Mutating an antibody Fv against a cyanobacterial anti-sigma factor antagonist

The starting design is an antibody Fv whose heavy and light chains both reach the target, an anti-sigma factor antagonist from Cyanophyceae. Residues are numbered sequentially along each chain, not by an antibody scheme.

Target: MMQTMTAPRATVIRPNGHFNAANAADFQQYLTAEVTQATHDCVVVNLEQVESMDSAGLMVLVHGLRVAQSLGKSFHLCSVAPSIRIIFELTQLDSVFEILDTPIEVTAA

Starting design: VH: EVQLQQSGAELVRPGALVKLSCKASGFNVKFFYMHWVKQRPEQGLEWIGRIQLILESLIYDPKFQGKASITADTSSNTAYLQLSSLTSEDTAVYYCARIDSKESPRGMDYWGQGTSVTVSS VL: DIQMTQSPASLSVSVGETVTITCRASENIYNYLAWYQQKQGKSPQLLVYAASNLADGVPSRFSGSGSGTQYSLKINSLQSEDFGNYYCQHGSRYEPWTFGGGTKLEIK

A model of the two together, with the target as the first chain:
């Protein structure tokens, strides 16, 4: 009767604001802690509330993905605004990340 | 146009070492996951491992730990598979492959033509 | 590690017939499953990704289905160019990949 029709369980991380050289260290510490402490093997970073991002912010996301892979966890991005998506494309980092076109339905942690 | 051009066939002796190449065009290997796959004669596909240079991520199937060494060079846009201490079990065709970054979940839609390695005494 | 059990190992069928190849995973793989066709002497080519999406240029007589631990590739009205080997594969861009054992599809 009930089949496995639901999306995988995931830990969802929802950062906000501007991600740039001025706050990259704080963002990196936050993201690393959340990825490390995540109870599910699937991590989703929802960028809906991110207003802007530069290359320093992108490298924080790269670091988060690297941490996730070292722990055997998958790392996904979703809700990437068009203005932010262009930055991924210009740096070719869109090929490094799993970017979902729509938010994943997840069970809250 | 995305292409993966692999090096030519190898005939080698047992105990030797061989290094296979996979030259990419149409994309930069630095930004992609590059995979290697083994296929013994008349047998199926076995995943060897993969590398991602930005992430400094290198993962092997346990069966290939100590046998295979995967590297890549951004200046030549080439991925490499090195096989050591060769035996007859290493006689196979070796493929490199790349995952299409635009589709999720993903599959390998870009494969090299394969490199035949024959280990004979 | 996730193990993939593919069946049947071989089929001998005629042009125009319909076949189904199955792949069973040792645990839920959440539709992270692809199907490949490999003709003799050639590299594998992607047919289906995400369990049910046809890759570009793949004829509509191919279809993928399934969820959870059980997945299928169906080929309607076989053509002569469809004979060869078929493989299922589990894995995302991050995870170790696992191939099924393959299915050899031969002309009867």

Heavy F31, F32 and Y33 lie along the target's mostly helical stretch from Q92 to V96. Heavy L55 and S57 meet the target helix bearing L65, R66 and Q69, while heavy S101 and S104 reach target S95 and E98. Light Y30 rests against target P8, light Y32 hydrogen-bonds to target H76, and light R93 and Y94 sit around target E98 and its surroundings.

Every structure and binding effect here is computed, and however believable, none has been measured. Each trial mutates the baseline, the best design so far, and is compared with it.

Trial 1. Light Y30G is predicted to impair binding. The CDR-L1 tyrosine leans on target P8, and with glycine there the complex cannot be placed reliably. Aromatic rings pair well with proline, so the mutation probably removes a useful contact, and it may loosen the loop too.

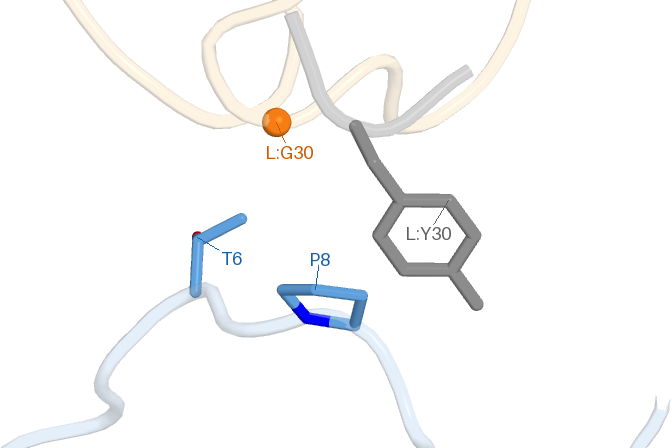
Light Y30G near target T6 and P8, with the old side chain gray, the new one orange and target residues blue. Each close-up shows one of several predicted models, with close polar atoms joined by dashes; a bond that most other predictions lack is treated as absent in the text.

Trial 2. Heavy L55F underperforms in silico. In CDR-H2, the leucine nestles against target L65 and V96 while its backbone hydrogen-bonds to target R66. The variant's pose is uncertain. Phenylalanine is also hydrophobic, so the likely difficulty is fitting a larger, rigid ring.

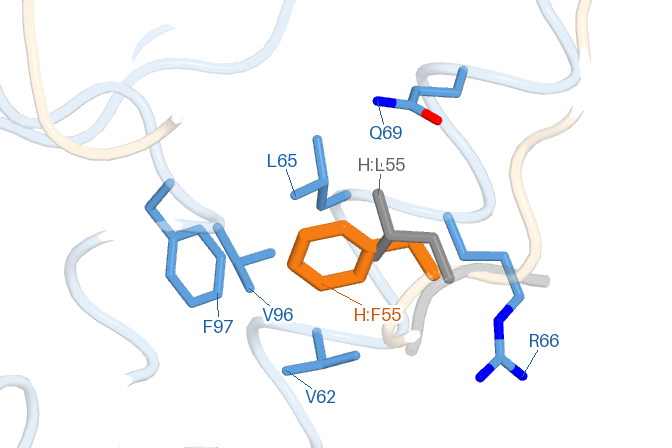
Heavy L55F, laid onto the earlier design's pose, among target V62, L65, R66, Q69, V96 and F97.

Trial 3. Heavy P105N gives a predicted loss. This CDR-H3 proline only grazes target E98, and the asparagine variant has no dependable pose. So faint a contact does not explain the result.

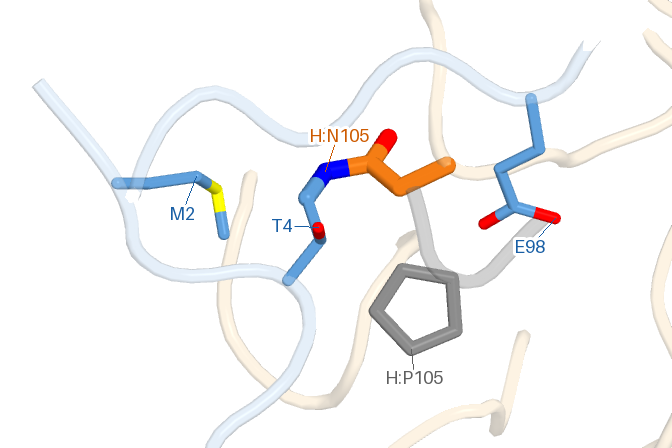
Heavy P105N with target M2, T4 and E98.

Trial 4. Heavy F31L is inferior by the score. The CDR-H1 phenylalanine lies against target Q92 and L93, with a backbone hydrogen bond to target S95. With leucine, no convincing arrangement emerges, perhaps because a smaller, branched side chain cannot cover the surface as the flat ring does.

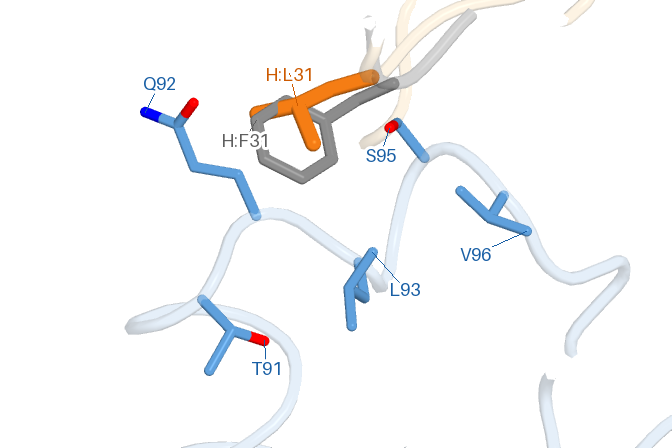
Heavy F31L beside target T91, Q92, L93, S95 and V96.

Trial 5. Light R93S leaves predicted binding about level, so the baseline stays. The CDR-L3 arginine hydrogen-bonds to the backbone of target S95 and F97 and forms a salt bridge with target E98. Serine instead hydrogen-bonds to E98 through both backbone and side chain. Evidently the salt bridge is dispensable, plausibly because an exposed ion pair gains little over contact with water.

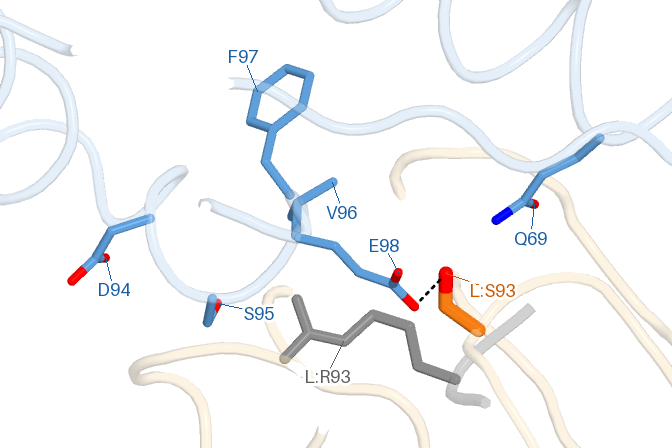
Light R93S near target Q69 and D94 through E98.

Trial 6. Heavy P105L scores about the same as the baseline and is not kept. The proline's faint touch on target E98 gives way to no lasting contact, and heavy S104 loses its hydrogen bond to E98. Since leucine is tolerated, proline's rigidity seems inessential, and why asparagine fares worse remains unclear.

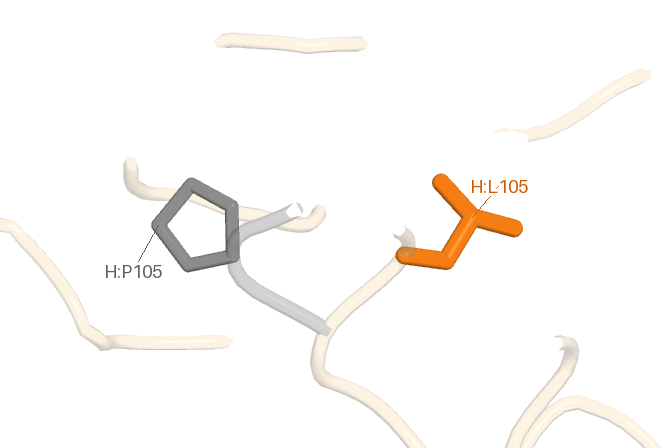
Heavy P105L, with the old binder laid onto the new pose and no target residue close enough to draw.

Trial 7. Light R93A is predicted to improve binding and enters the baseline. Alanine replaces the arginine's polar network with only a backbone hydrogen bond to target E98. The bonds from heavy F31 to target S95 and from heavy S104 to target E98 also disappear, so the contacts alone do not explain the gain. One possibility is that a small nonpolar group costs less to shield from water here than arginine or serine.

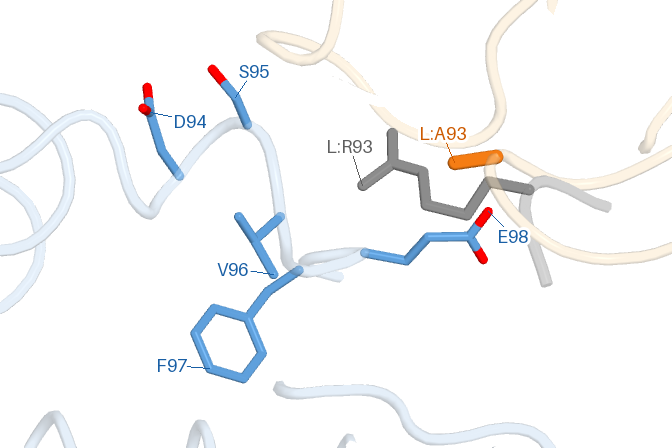
Light R93A alongside target D94 through E98.

Trial 8. Heavy L55K brings a large predicted loss. The leucine is in contact with target L65, R66 and V96, whereas lysine leaves the pose unresolved. It would put a positive charge on a hydrophobic patch beside an arginine. Together with the phenylalanine result, this suggests that both shape and nonpolar character matter.

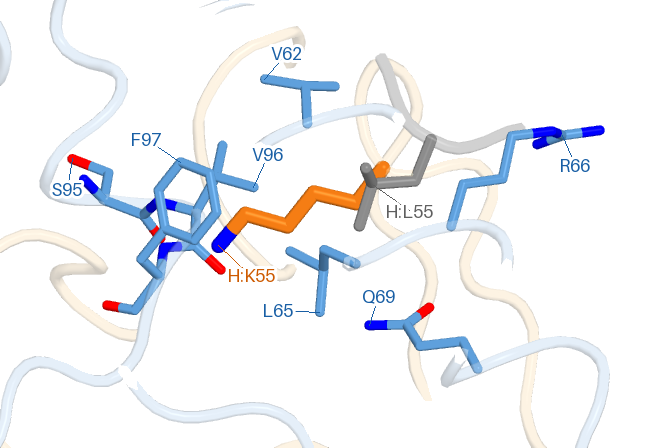
Heavy L55K, laid onto the earlier design's pose, with target V62, L65, R66, Q69 and S95 through F97.

Trial 9. Heavy Y33I is far inferior by the score. The CDR-H1 tyrosine rests on target V96 and hydrogen-bonds both to its backbone and to target Q69. No trustworthy pose is found with isoleucine, which has neither the reach nor the hydroxyl that presumably lets tyrosine link these parts of the target.

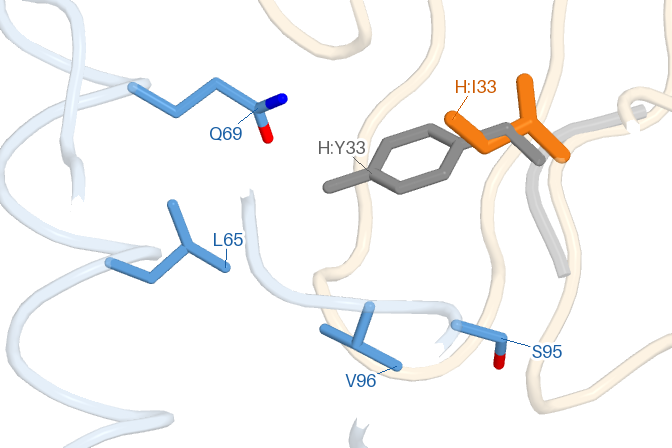
Heavy Y33I near target L65, Q69, S95 and V96.

Trial 10. Heavy S101A outperforms the baseline in silico by a wide margin and is carried forward with light R93A. The CDR-H3 serine merely brushes target D94 and S95. Alanine settles against target V96 and makes a backbone-to-backbone hydrogen bond with S95. As the pose shifts, heavy Q52 meets V96, heavy R106 forms a salt bridge with target E98, and light A93 reaches target S74. Heavy L55 leaves V96 and light Y94 leaves S74. Shedding a poorly used hydroxyl probably lets the loop sit closer.

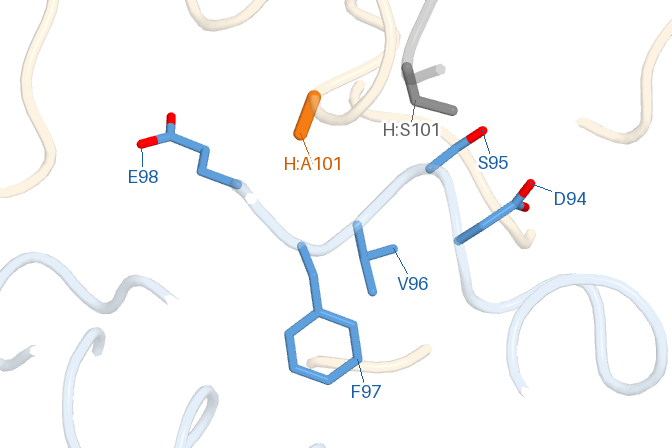
Heavy S101A beside target D94 through E98.

Trial 11. Heavy F31W is predicted to impair binding severely. Tryptophan keeps the phenylalanine's contacts with target Q92 and L93 and adds a hydrogen bond to Q92. Heavy K102 also gains target I99, but heavy Q52 loses target V96 and heavy I54 loses target L93. The larger ring may displace CDR-H2. With leucine also inferior, phenylalanine appears to be the best fit of the three.

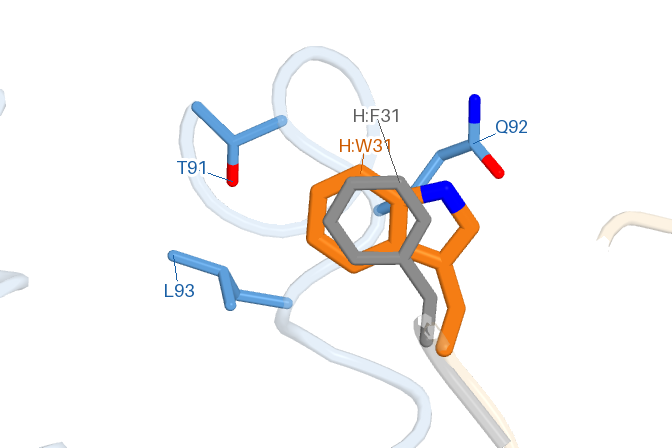
Heavy F31W with target T91, Q92 and L93.

Trial 12. Heavy F32Y comes out as a predicted loss. Either CDR-H1 ring lies against target S95, and the added hydroxyl finds no target partner. The pose moves: heavy S104 engages target E98 and light Y94 regains target S74, but heavy Q52 leaves target V96, and E98 loses both heavy P105 and the heavy R106 salt bridge. The cost probably lies in this rearrangement.

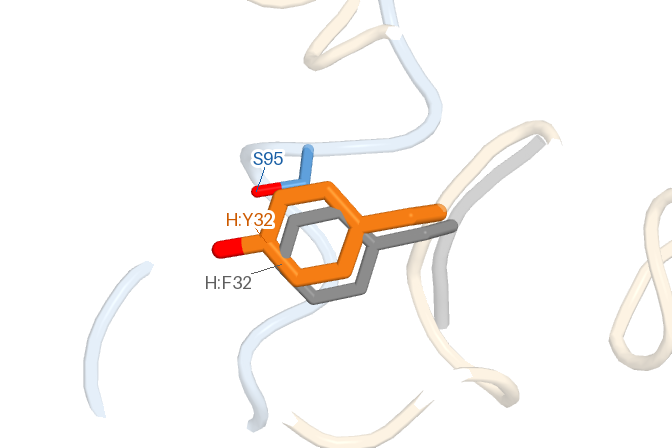
Heavy F32Y next to target S95.

Trial 13. Heavy S57P underperforms badly in silico. Serine and proline alike only skim target Q69 from CDR-H2, yet the pose changes. Heavy Y33 loses its hydrogen bond to Q69, heavy I54 leaves target L93, and heavy P105 leaves target E98. New contacts from heavy S104 and light A93 to E98, and from light Y94 to target L65, do not compensate. Proline's constrained backbone may distort the loop.

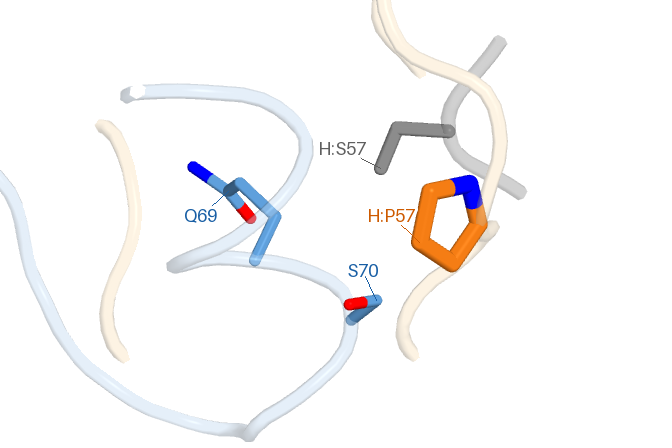
Heavy S57P near target Q69 and S70.

Trial 14. Heavy D100F produces a steep predicted loss. The CDR-H3 aspartate sits against target S95 and hydrogen-bonds to it, while phenylalanine holds no consistent contact. In the altered pose, heavy F31 regains its backbone bond to S95 and heavy L55 returns to target V96. However, heavy F31, Q52 and K102 part from target L93, V96 and D94 respectively, and heavy E103 approaches the like-charged target D101. A compact hydrogen-bond acceptor seems to help hold the loop in place.

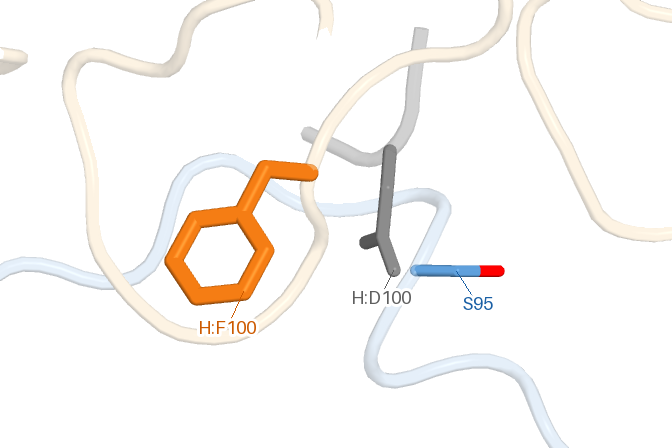
Heavy D100F beside target S95.

Trial 15. Light Y94K is superior by the score and joins the baseline. In this pose the CDR-L3 tyrosine only grazes target G72, and lysine lightly touches G72 and target D41. Heavy L55 takes over from heavy Q52 against target V96. Attraction to the acidic D41 may help, but no salt bridge appears, so that explanation is tentative.

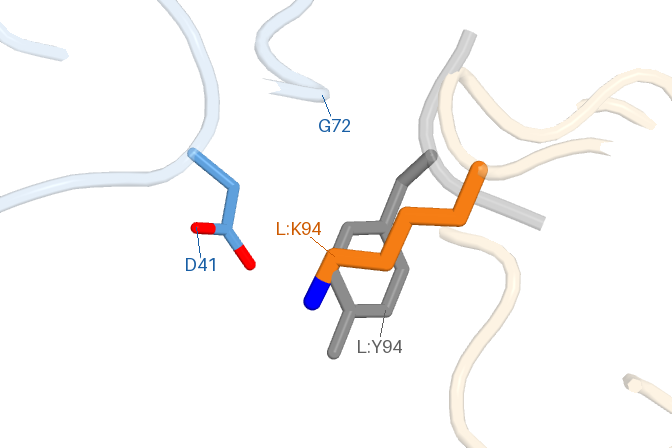
Light Y94K with target D41 and G72.

The best design overall carries heavy S101A + light R93A + light Y94K. It is far superior to the start by the score, and its interface is modelled with confidence.

Final design: VH: EVQLQQSGAELVRPGALVKLSCKASGFNVKFFYMHWVKQRPEQGLEWIGRIQLILESLIYDPKFQGKASITADTSSNTAYLQLSSLTSEDTAVYYCARIDAKESPRGMDYWGQGTSVTVSS VL: DIQMTQSPASLSVSVGETVTITCRASENIYNYLAWYQQKQGKSPQLLVYAASNLADGVPSRFSGSGSGTQYSLKINSLQSEDFGNYYCQHGSAKEPWTFGGGTKLEIK

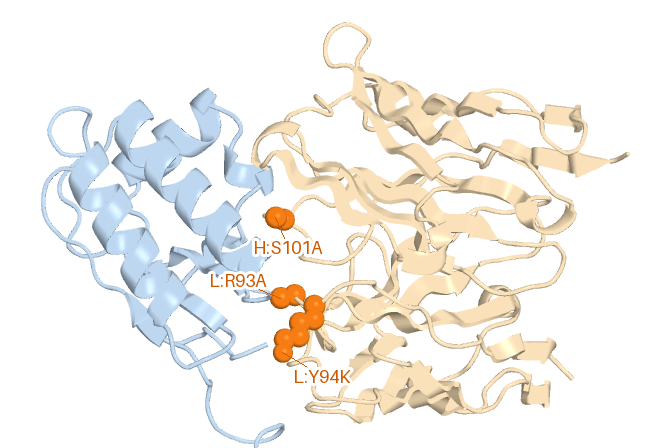
The whole final complex, with the target pale blue, the binder pale orange and side chains that differ from the start as orange spheres.

The predictions favor a binder centered on target S95 and V96. They call for a small nonpolar residue at heavy 101, aspartate at heavy 100, phenylalanine at heavy 31 and 32, and tyrosine at heavy 33 to connect target V96 with Q69. Leucine at heavy 55 suits the patch formed by target L65, R66 and V96. Around this core, heavy K102 and R106 pair with target D94 and E98, heavy I54 covers target V62 and L93, and light Y32 bonds to target H76, though no trial mutates these positions.

On the light chain, the predictions prefer alanine at 93, lysine at 94 and, from the starting pose, tyrosine over glycine at 30. They disfavor extra bulk at heavy 31, 32, 55 and 100, leucine at heavy 31, isoleucine at heavy 33, positive charge at heavy 55, proline at heavy 57 and asparagine at heavy 105. On this surface, a close fit seems to count for more than an extra polar contact.